Client: How does a binder grip a surface where exposed aromatic rings lie among charged side chains? The target is the addiction module toxin RelE from Mucilaginibacter.

Target sequence: MYRLVVLKSAAEDIKESAKWYEEQKEGLGKRFKSQVLHKLNNVQRNPLLYAVKFSEQFRFAQVDVFPFLIVFEIVGDEVRVNSVFHTSRNPSRF

Starting nanobody: QVQLVESGGGLVQAGDSLRLSCAASGRTSSIVMMGWFRQAPGKERERVASILMKTGRTDYADSVKGRFTISRDNAKRTLYLQMNTLKPEDTAVYYCAAMVSLDTSYWGQGTQVTVSS

Predicted structure:
């Protein structure tokens, strides 16, 4: 069984997005966090089911209901979660 | 929904440098990850370098580490590949690619790089 390590950057991503959703509707931030945690449990159980994309390192898992991707790596016996980000936000960056 | 156009390929001698460019247009804010791939005649297409658009983290194939650098200019919506110390085995068609979702990626038409001895 892999050890799940949520890096500081990913923890901050989850916190910020959950806060934003809660501001839109009471309870929505809690629902978002629940879906992220559900997907993280699935990743931890069998991280190799999630293919690497464009790299030999970065694997992606789609959060259910919400348009977010979890980005993670397998390092030894650890699943390290790097970020959780919105797939359509950040038009000013590129 | 995303168009990618590569440029900068050509014929060079071993030891030379080249810089490839990939101009992106359309819904570029939806791009999650970009990369450069290459395909030599008779071989399968292989990954050369990639960049995670949110964080700027990069990954390189072992064969190009230390020689190639992927970078981007967000204002120009352009991805670059700086290729230094080129070798004949780097000869290939180089493709720019952009991943917008797990199921959807866009590809350019490719630019030829030929490295002679």
């Amino acid at each position: 069984m892999y050890r799940l390590v949520v890096l500081k950057s990913a923890a901050e991503d989850i916190k910020e997005s959950a806060k934003w959703y809660e501001e839109q509707k009471e309870g929505l931030g809690k629902r978002f966090k629940s879906q992220v945690l559900h997907k993280l449990n699935n990743v931890q159980r069998n991280p190799l089911l999630y293919a690497v994309k464009f790299s030999e390192q970065f694997r992606f898992a789609q959060v259910d209901v919400f348009p977010f991707l979890i980005v993670f790596e397998i390092v030894g016996d650890e699943v390290r979660v790097n970020s959780v980000f919105h797939t359509s936000r950040n038009p000013s960056r590129f | 929904q995303v168009q990618l156009v590569e440029s900068g390929g050509g014929l060079v001698q071993a030891g030379d440098s080249l810089r490839l460019s990939c101009a992106a247009s359309g819904r570029t804010s939806s791009i999650v990850m970009m990369g450069w791939f290459r395909q030599a005649p008779g071989k399968e297409r292989e990954r050369v370098a990639s960049i995670l658009m949110k964080t700027g983290r990069t990954d390189y194939a072992d064969s190009v580490k230390g020689r190639f650098t992927i970078s981007r200019d967000n204002a120009k919506r352009t991805l670059y590949l700086q290729m230094n110390t080129l070798k004949p085995e780097d000869t290939a068609v180089y493709y720019c690619a952009a991943m917008v979702s797990l199921d959807t990626s866009y590809w350019g038409q490719g630019t030829q790089v030929t490295v002679s001895s």

Consultant: It has to cover the greasy rings while leaving nearby polar groups with partners or water. Here the target presents Phe54, Phe58, Phe60, Phe85 and Phe94, along with acids such as Asp13, Glu56 and Glu73. Numbering runs sequentially along each chain, without an antibody scheme. All structures and changes in binding here are computed, not measured.

Client: The binder's Ser30, in CDR1, only grazes target Thr87. With Ser30Ala, would it hold on more firmly?

Consultant: No, about as firmly as before, the prediction says. Alanine grazes the same threonine, so the hydroxyl seems to add little here. The starting design remains our baseline.

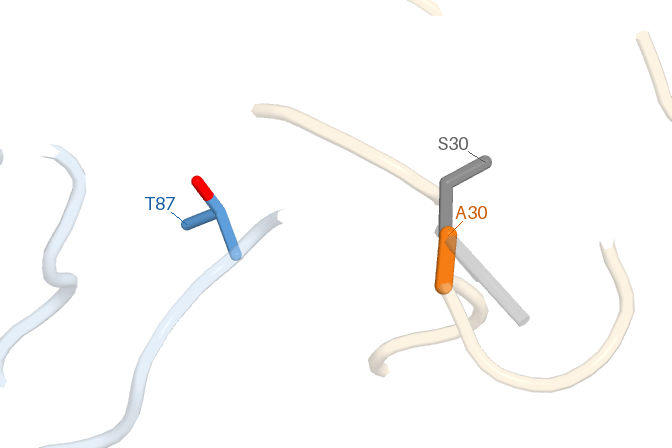
Ser30Ala beside Thr87, with the old side chain gray, the new one orange and the target blue. The close-ups each come from a single predicted structure, whose polar contacts are dashed; some don't hold up in repeat predictions, and the text doesn't count them.

Client: Lys54 in CDR2 forms a salt bridge with target Asp13 and rests against Phe85. Tell me what Lys54Leu does to affinity.

Consultant: It lowers predicted affinity. Leucine touches the target's Phe85 and Pro91 but cannot pair with Asp13, and the nonpolar contact probably fails to repay the lost charge.

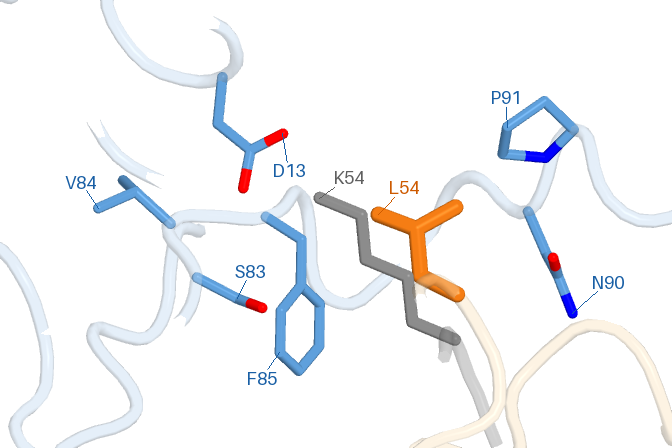
Lys54Leu with target Asp13, Phe85 and Pro91.

Client: Asp59 in CDR2 touches target Ser55 and Gln57 and hydrogen-bonds to the Glu56 backbone. Does Asp59His damage the interface?

Consultant: Yes, binding is expected to suffer. Histidine meets target Gln57 and Phe58 and bonds to Glu73, but the Glu56 bond goes, as does the one from binder Ser50 to the target's Phe54 backbone. The ring may unsettle the fit along this loop.

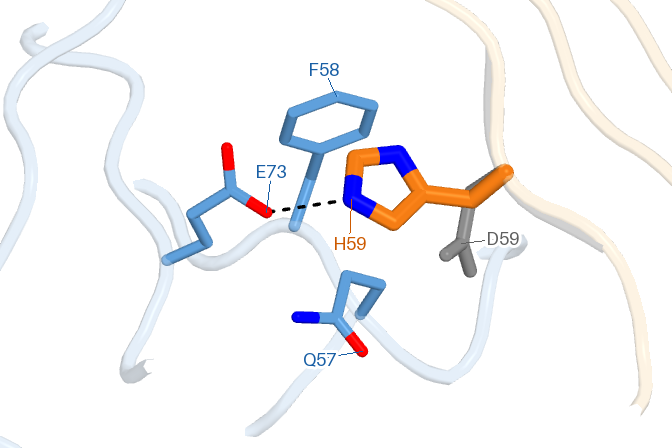
Asp59His near target Gln57, Phe58 and Glu73, with the old binder laid onto the new pose.

Client: Leu102 in CDR3 lies against target Phe60 and Leu69, and its backbone bonds to Lys53. Would Leu102Ile give a firmer hold?

Consultant: No, the modelled hold is much the same. Isoleucine keeps all those contacts, suggesting that the branch point matters little.

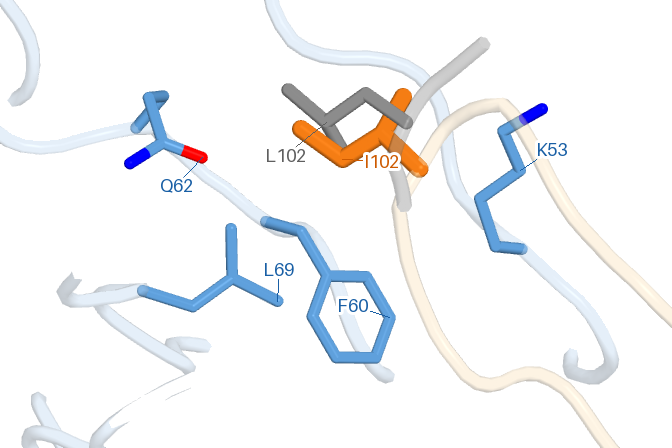
Leu102Ile with target Lys53, Phe60 and Leu69.

Client: Back to the binder's Asp59 and its bond to the target's Glu56 backbone. What does Asp59Gln do to affinity?

Consultant: Predicted affinity falls. Glutamine retains only the contact with target Gln57. Being polar is apparently not enough, and aspartate's shorter reach or its charge may be what suits the loop.

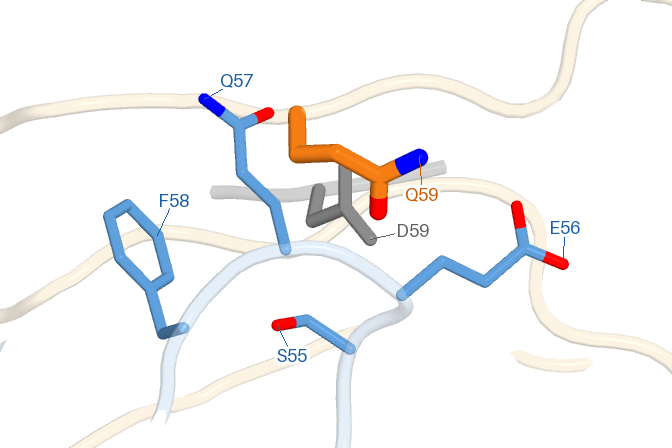
Asp59Gln beside target Ser55, Glu56 and Gln57.

Client: Arg57 in CDR2 leans on target Phe58, pairs with Glu73 and hydrogen-bonds to Asn82. Can you tell me whether Arg57Leu harms the interface?

Consultant: No, binding is predicted to hold. Leucine keeps only the Phe58 contact. The polar links may earn little more than it costs to strip water from them.

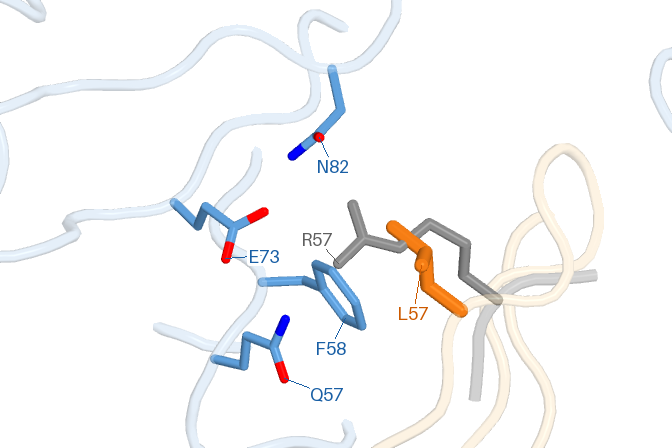
Arg57Leu with target Phe58, Glu73 and Asn82.

Client: Had the binder carried Leu102Phe, where leucine meets target Phe60 and Leu69, would it grip more firmly?

Consultant: No, less firmly, by the prediction. The ring touches target Ala51, Lys53 and Phe60 and the backbone bond survives, but Leu69 is lost. Binder Leu52 and Lys54 also lose target Phe60 and Phe85 respectively, so the bulk may shift how the binder sits.

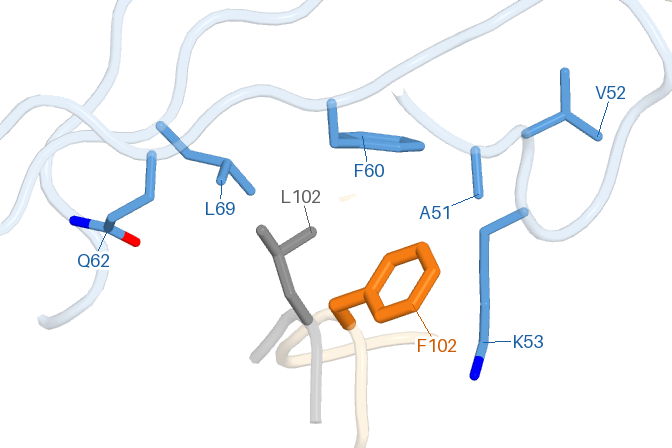
Leu102Phe among target Ala51, Lys53, Phe60 and Leu69.

Client: How does affinity respond to Arg57Gln, which removes the binder charge paired with target Glu73?

Consultant: Computed affinity is essentially unchanged. Glutamine stays on target Phe58 and hydrogen-bonds to Glu73 and Asn82, so a neutral side chain seems to serve equally well.

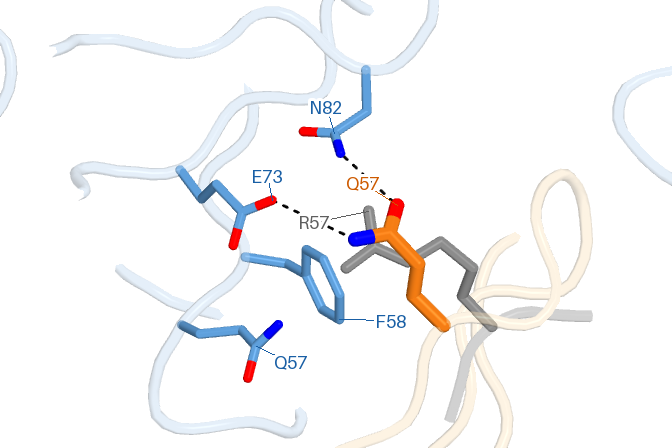
Arg57Gln with target Phe58, Glu73 and Asn82.

Client: Arg57Asn shortens the same side chain that reaches target Glu73 and Asn82. Does that do damage?

Consultant: No, binding is expected to hold. Asparagine loses both links, while the backbone of binder Ile31 gains a bond to target Asn90. Every variant at position 57 keeps target Phe58, which may be the contact that counts.

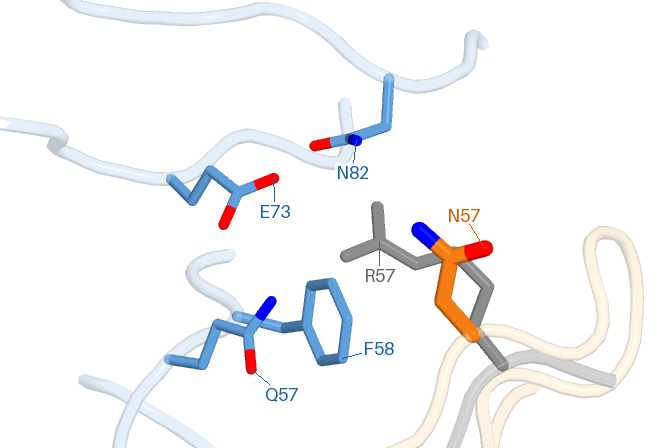
Arg57Asn near target Phe58, Glu73 and Asn82.

Client: Would Leu102Thr, a small polar replacement for the leucine on target Phe60 and Leu69, tighten the grip?

Consultant: No, the predicted grip stays about level. Threonine gives up both contacts but keeps the backbone bond to target Lys53. This position appears to tolerate lost packing better than added bulk. No substitution has yet entered the baseline.

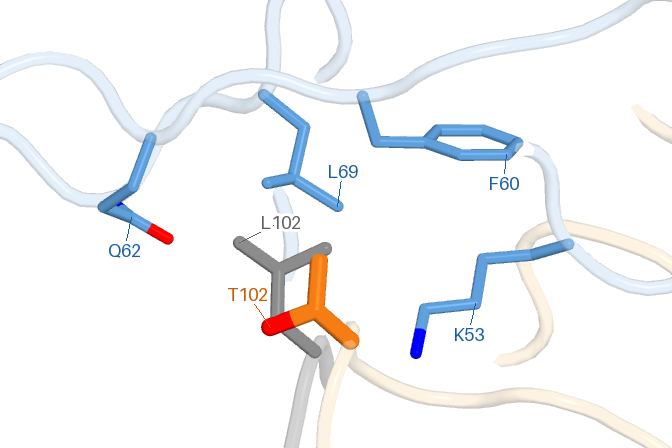
Leu102Thr with target Lys53, Phe60 and Leu69.

Client: Tell me what Lys54Arg does to affinity, given the lysine's contacts with target Asp13 and Phe85.

Consultant: It raises predicted affinity, and this variant becomes the baseline. Arginine bridges to both Glu12 and Asp13 on the target helix, bonds to the Ser9 backbone and touches Ser83. Its broad guanidinium group can serve several partners at once, which probably outweighs leaving Phe85 and approaching the like charge of target Arg93.

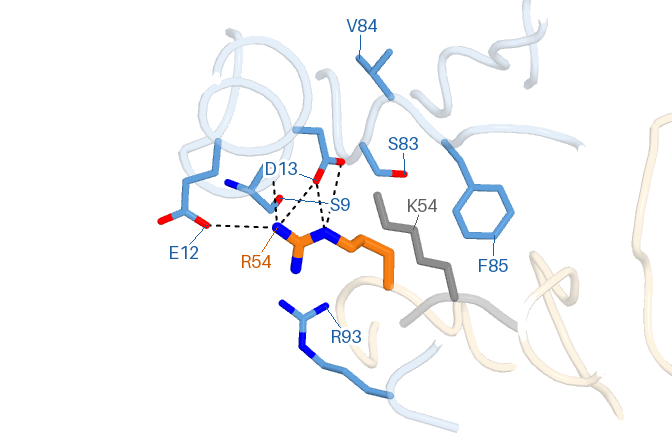
Lys54Arg with target Ser9, Glu12, Asp13 and Arg93.

Client: Ser29 in CDR1 just brushes target Phe85 and Asn90. Would the binder hold more firmly with Ser29Ile?

Consultant: Yes, more firmly in the prediction, so it joins Lys54Arg in the baseline. Isoleucine itself only skims target Asn90 and Pro91. Binder Ser30 gains contact with target Phe85, while Arg54 loses its packing against target Ser9. The loop may settle differently, but the contacts offer no clear explanation.

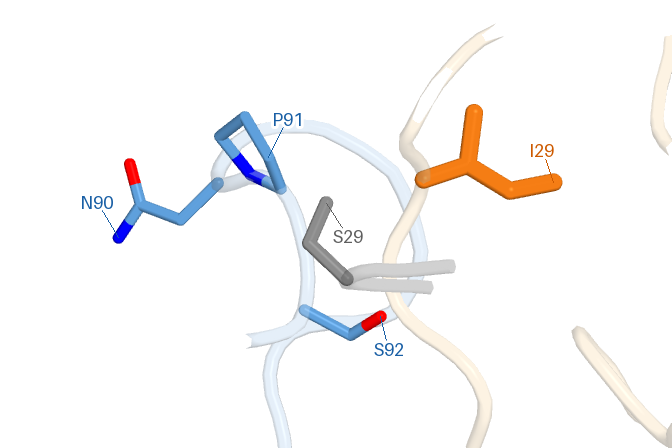
Ser29Ile near target Asn90, Pro91 and Ser92.

Client: In this baseline, binder Asp59 touches target Ser55 and still bonds to the Glu56 backbone. Does Asp59Tyr hurt the interface?

Consultant: Yes, predicted binding suffers. Tyrosine lies against both residues without making the bond. Histidine and glutamine lose it too, which points to that bond as the common cause.

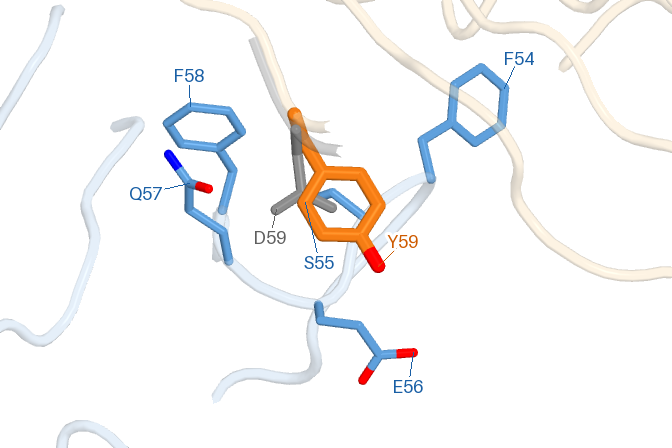
Asp59Tyr along the target loop from Phe54 to Phe58.

Client: Ala98 in CDR3 has only glancing contact with target Phe54. Would Ala98Val strengthen the hold?

Consultant: No, the modelled hold is weaker. Valine still hardly reaches the ring, and the binder's framework Arg47 loses contact with it. The extra bulk may disturb the residues around that phenylalanine.

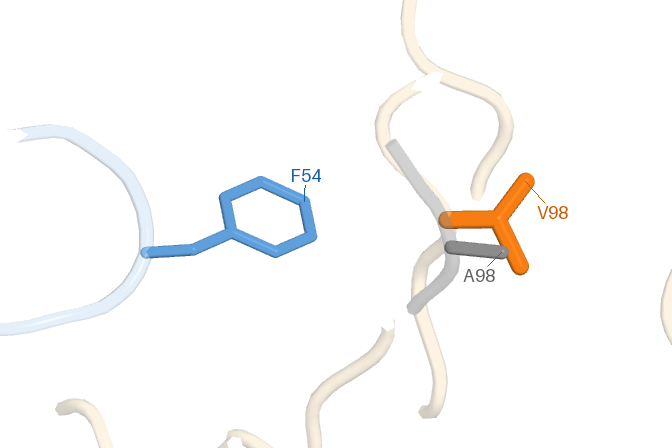
Ala98Val beside target Phe54.

Client: Ser105 in CDR3 also sits at the fringe of target Phe54. What does Ser105Val do to affinity?

Consultant: It lowers computed affinity, even though valine now rests against the ring. The contacts don't explain this, and an added hydrophobic contact is evidently no guarantee of a gain.

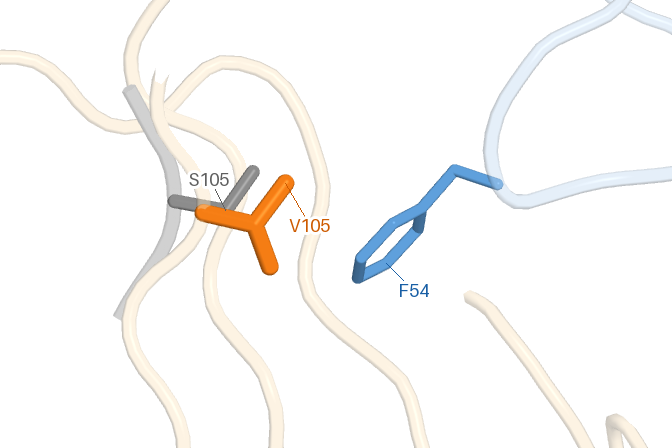
Ser105Val beside target Phe54.

Client: Leu52 in CDR2 now nestles against target Phe58, Val71 and Asn82. Is Leu52Pro damaging?

Consultant: Yes, binding is predicted to suffer greatly. Proline keeps only Phe58, binder Asp59 slips off target Ser55, and binder Arg57 nears the positive target Arg80. Proline has less reach and no backbone NH, so it probably both leaves a gap and distorts CDR2.

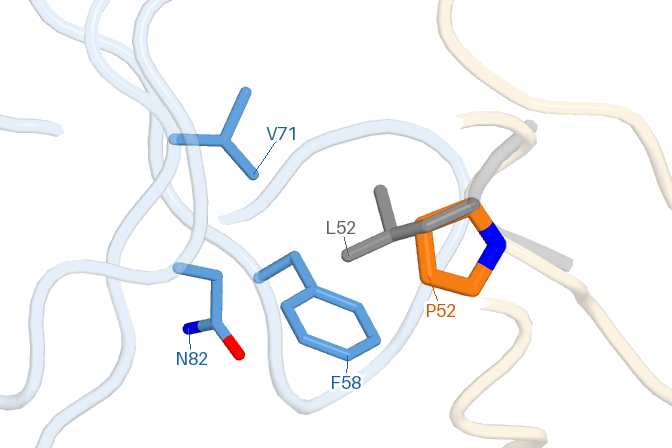
Leu52Pro with target Phe58, Val71 and Asn82.

Client: Met33 in CDR1 touches target Phe54 and Phe58 in the baseline. Would Met33Ile make the binder hold more firmly?

Consultant: Yes, a firmer hold is predicted, and the substitution is kept. Isoleucine contacts both rings plus Phe60, and binder Asn74 gains a bond to the target's Arg93 backbone. A stiffer, branched side chain may fit this aromatic cluster better than flexible methionine.

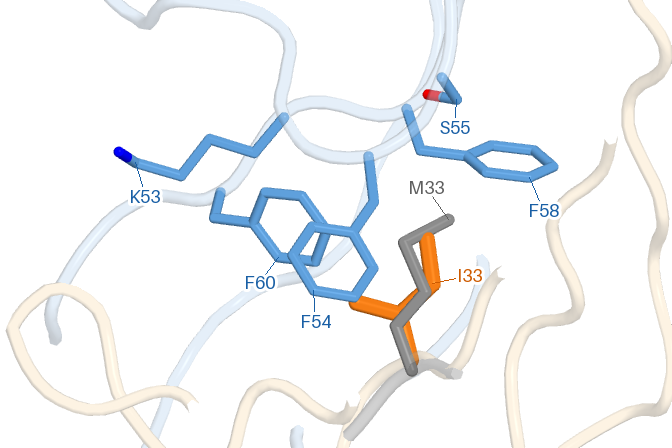
Met33Ile among target Phe54, Phe58 and Phe60.

Client: Which design comes out best overall?

Consultant: Ser29Ile/Met33Ile/Lys54Arg. Its predicted binding is far better than the starting design's, and its interface is modelled with confidence.

Final sequence: QVQLVESGGGLVQAGDSLRLSCAASGRTISIVIMGWFRQAPGKERERVASILMRTGRTDYADSVKGRFTISRDNAKRTLYLQMNTLKPEDTAVYYCAAMVSLDTSYWGQGTQVTVSS

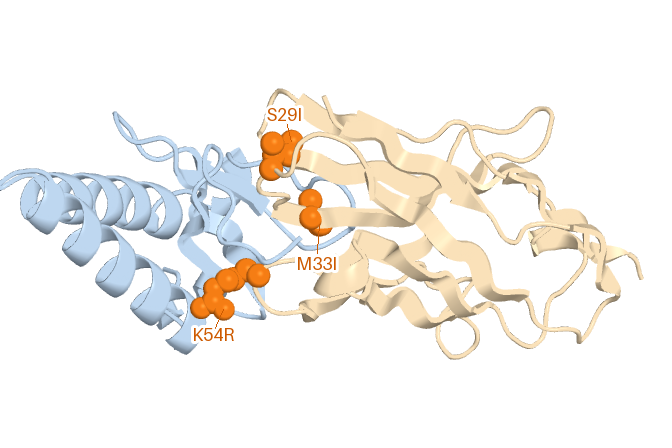
The whole complex, with the target pale blue, the binder pale orange and the Ser29Ile/Met33Ile/Lys54Arg side chains as orange spheres.

Client: So what does this target want from a binder?

Consultant: The predictions favor branched aliphatic side chains on its aromatic patch: binder Ile33 against Phe54, Phe58 and Phe60, and binder Leu52 against Phe58 and Val71. They favor arginine at binder position 54, facing the acidic helix, and aspartate at 59, bonding to the target's loop backbone. Isoleucine at 29 helps for less obvious reasons. Target Phe94 is surrounded by binder residues including Ile31, Met34 and Met53, though no variant tests them.

Binder position 57 accepts leucine or an amide side chain, and 102 accepts isoleucine or threonine. The predictions argue against proline at 52, leucine in place of the positive charge at 54, larger replacements at 59, phenylalanine at 102, and valine at 98 or 105.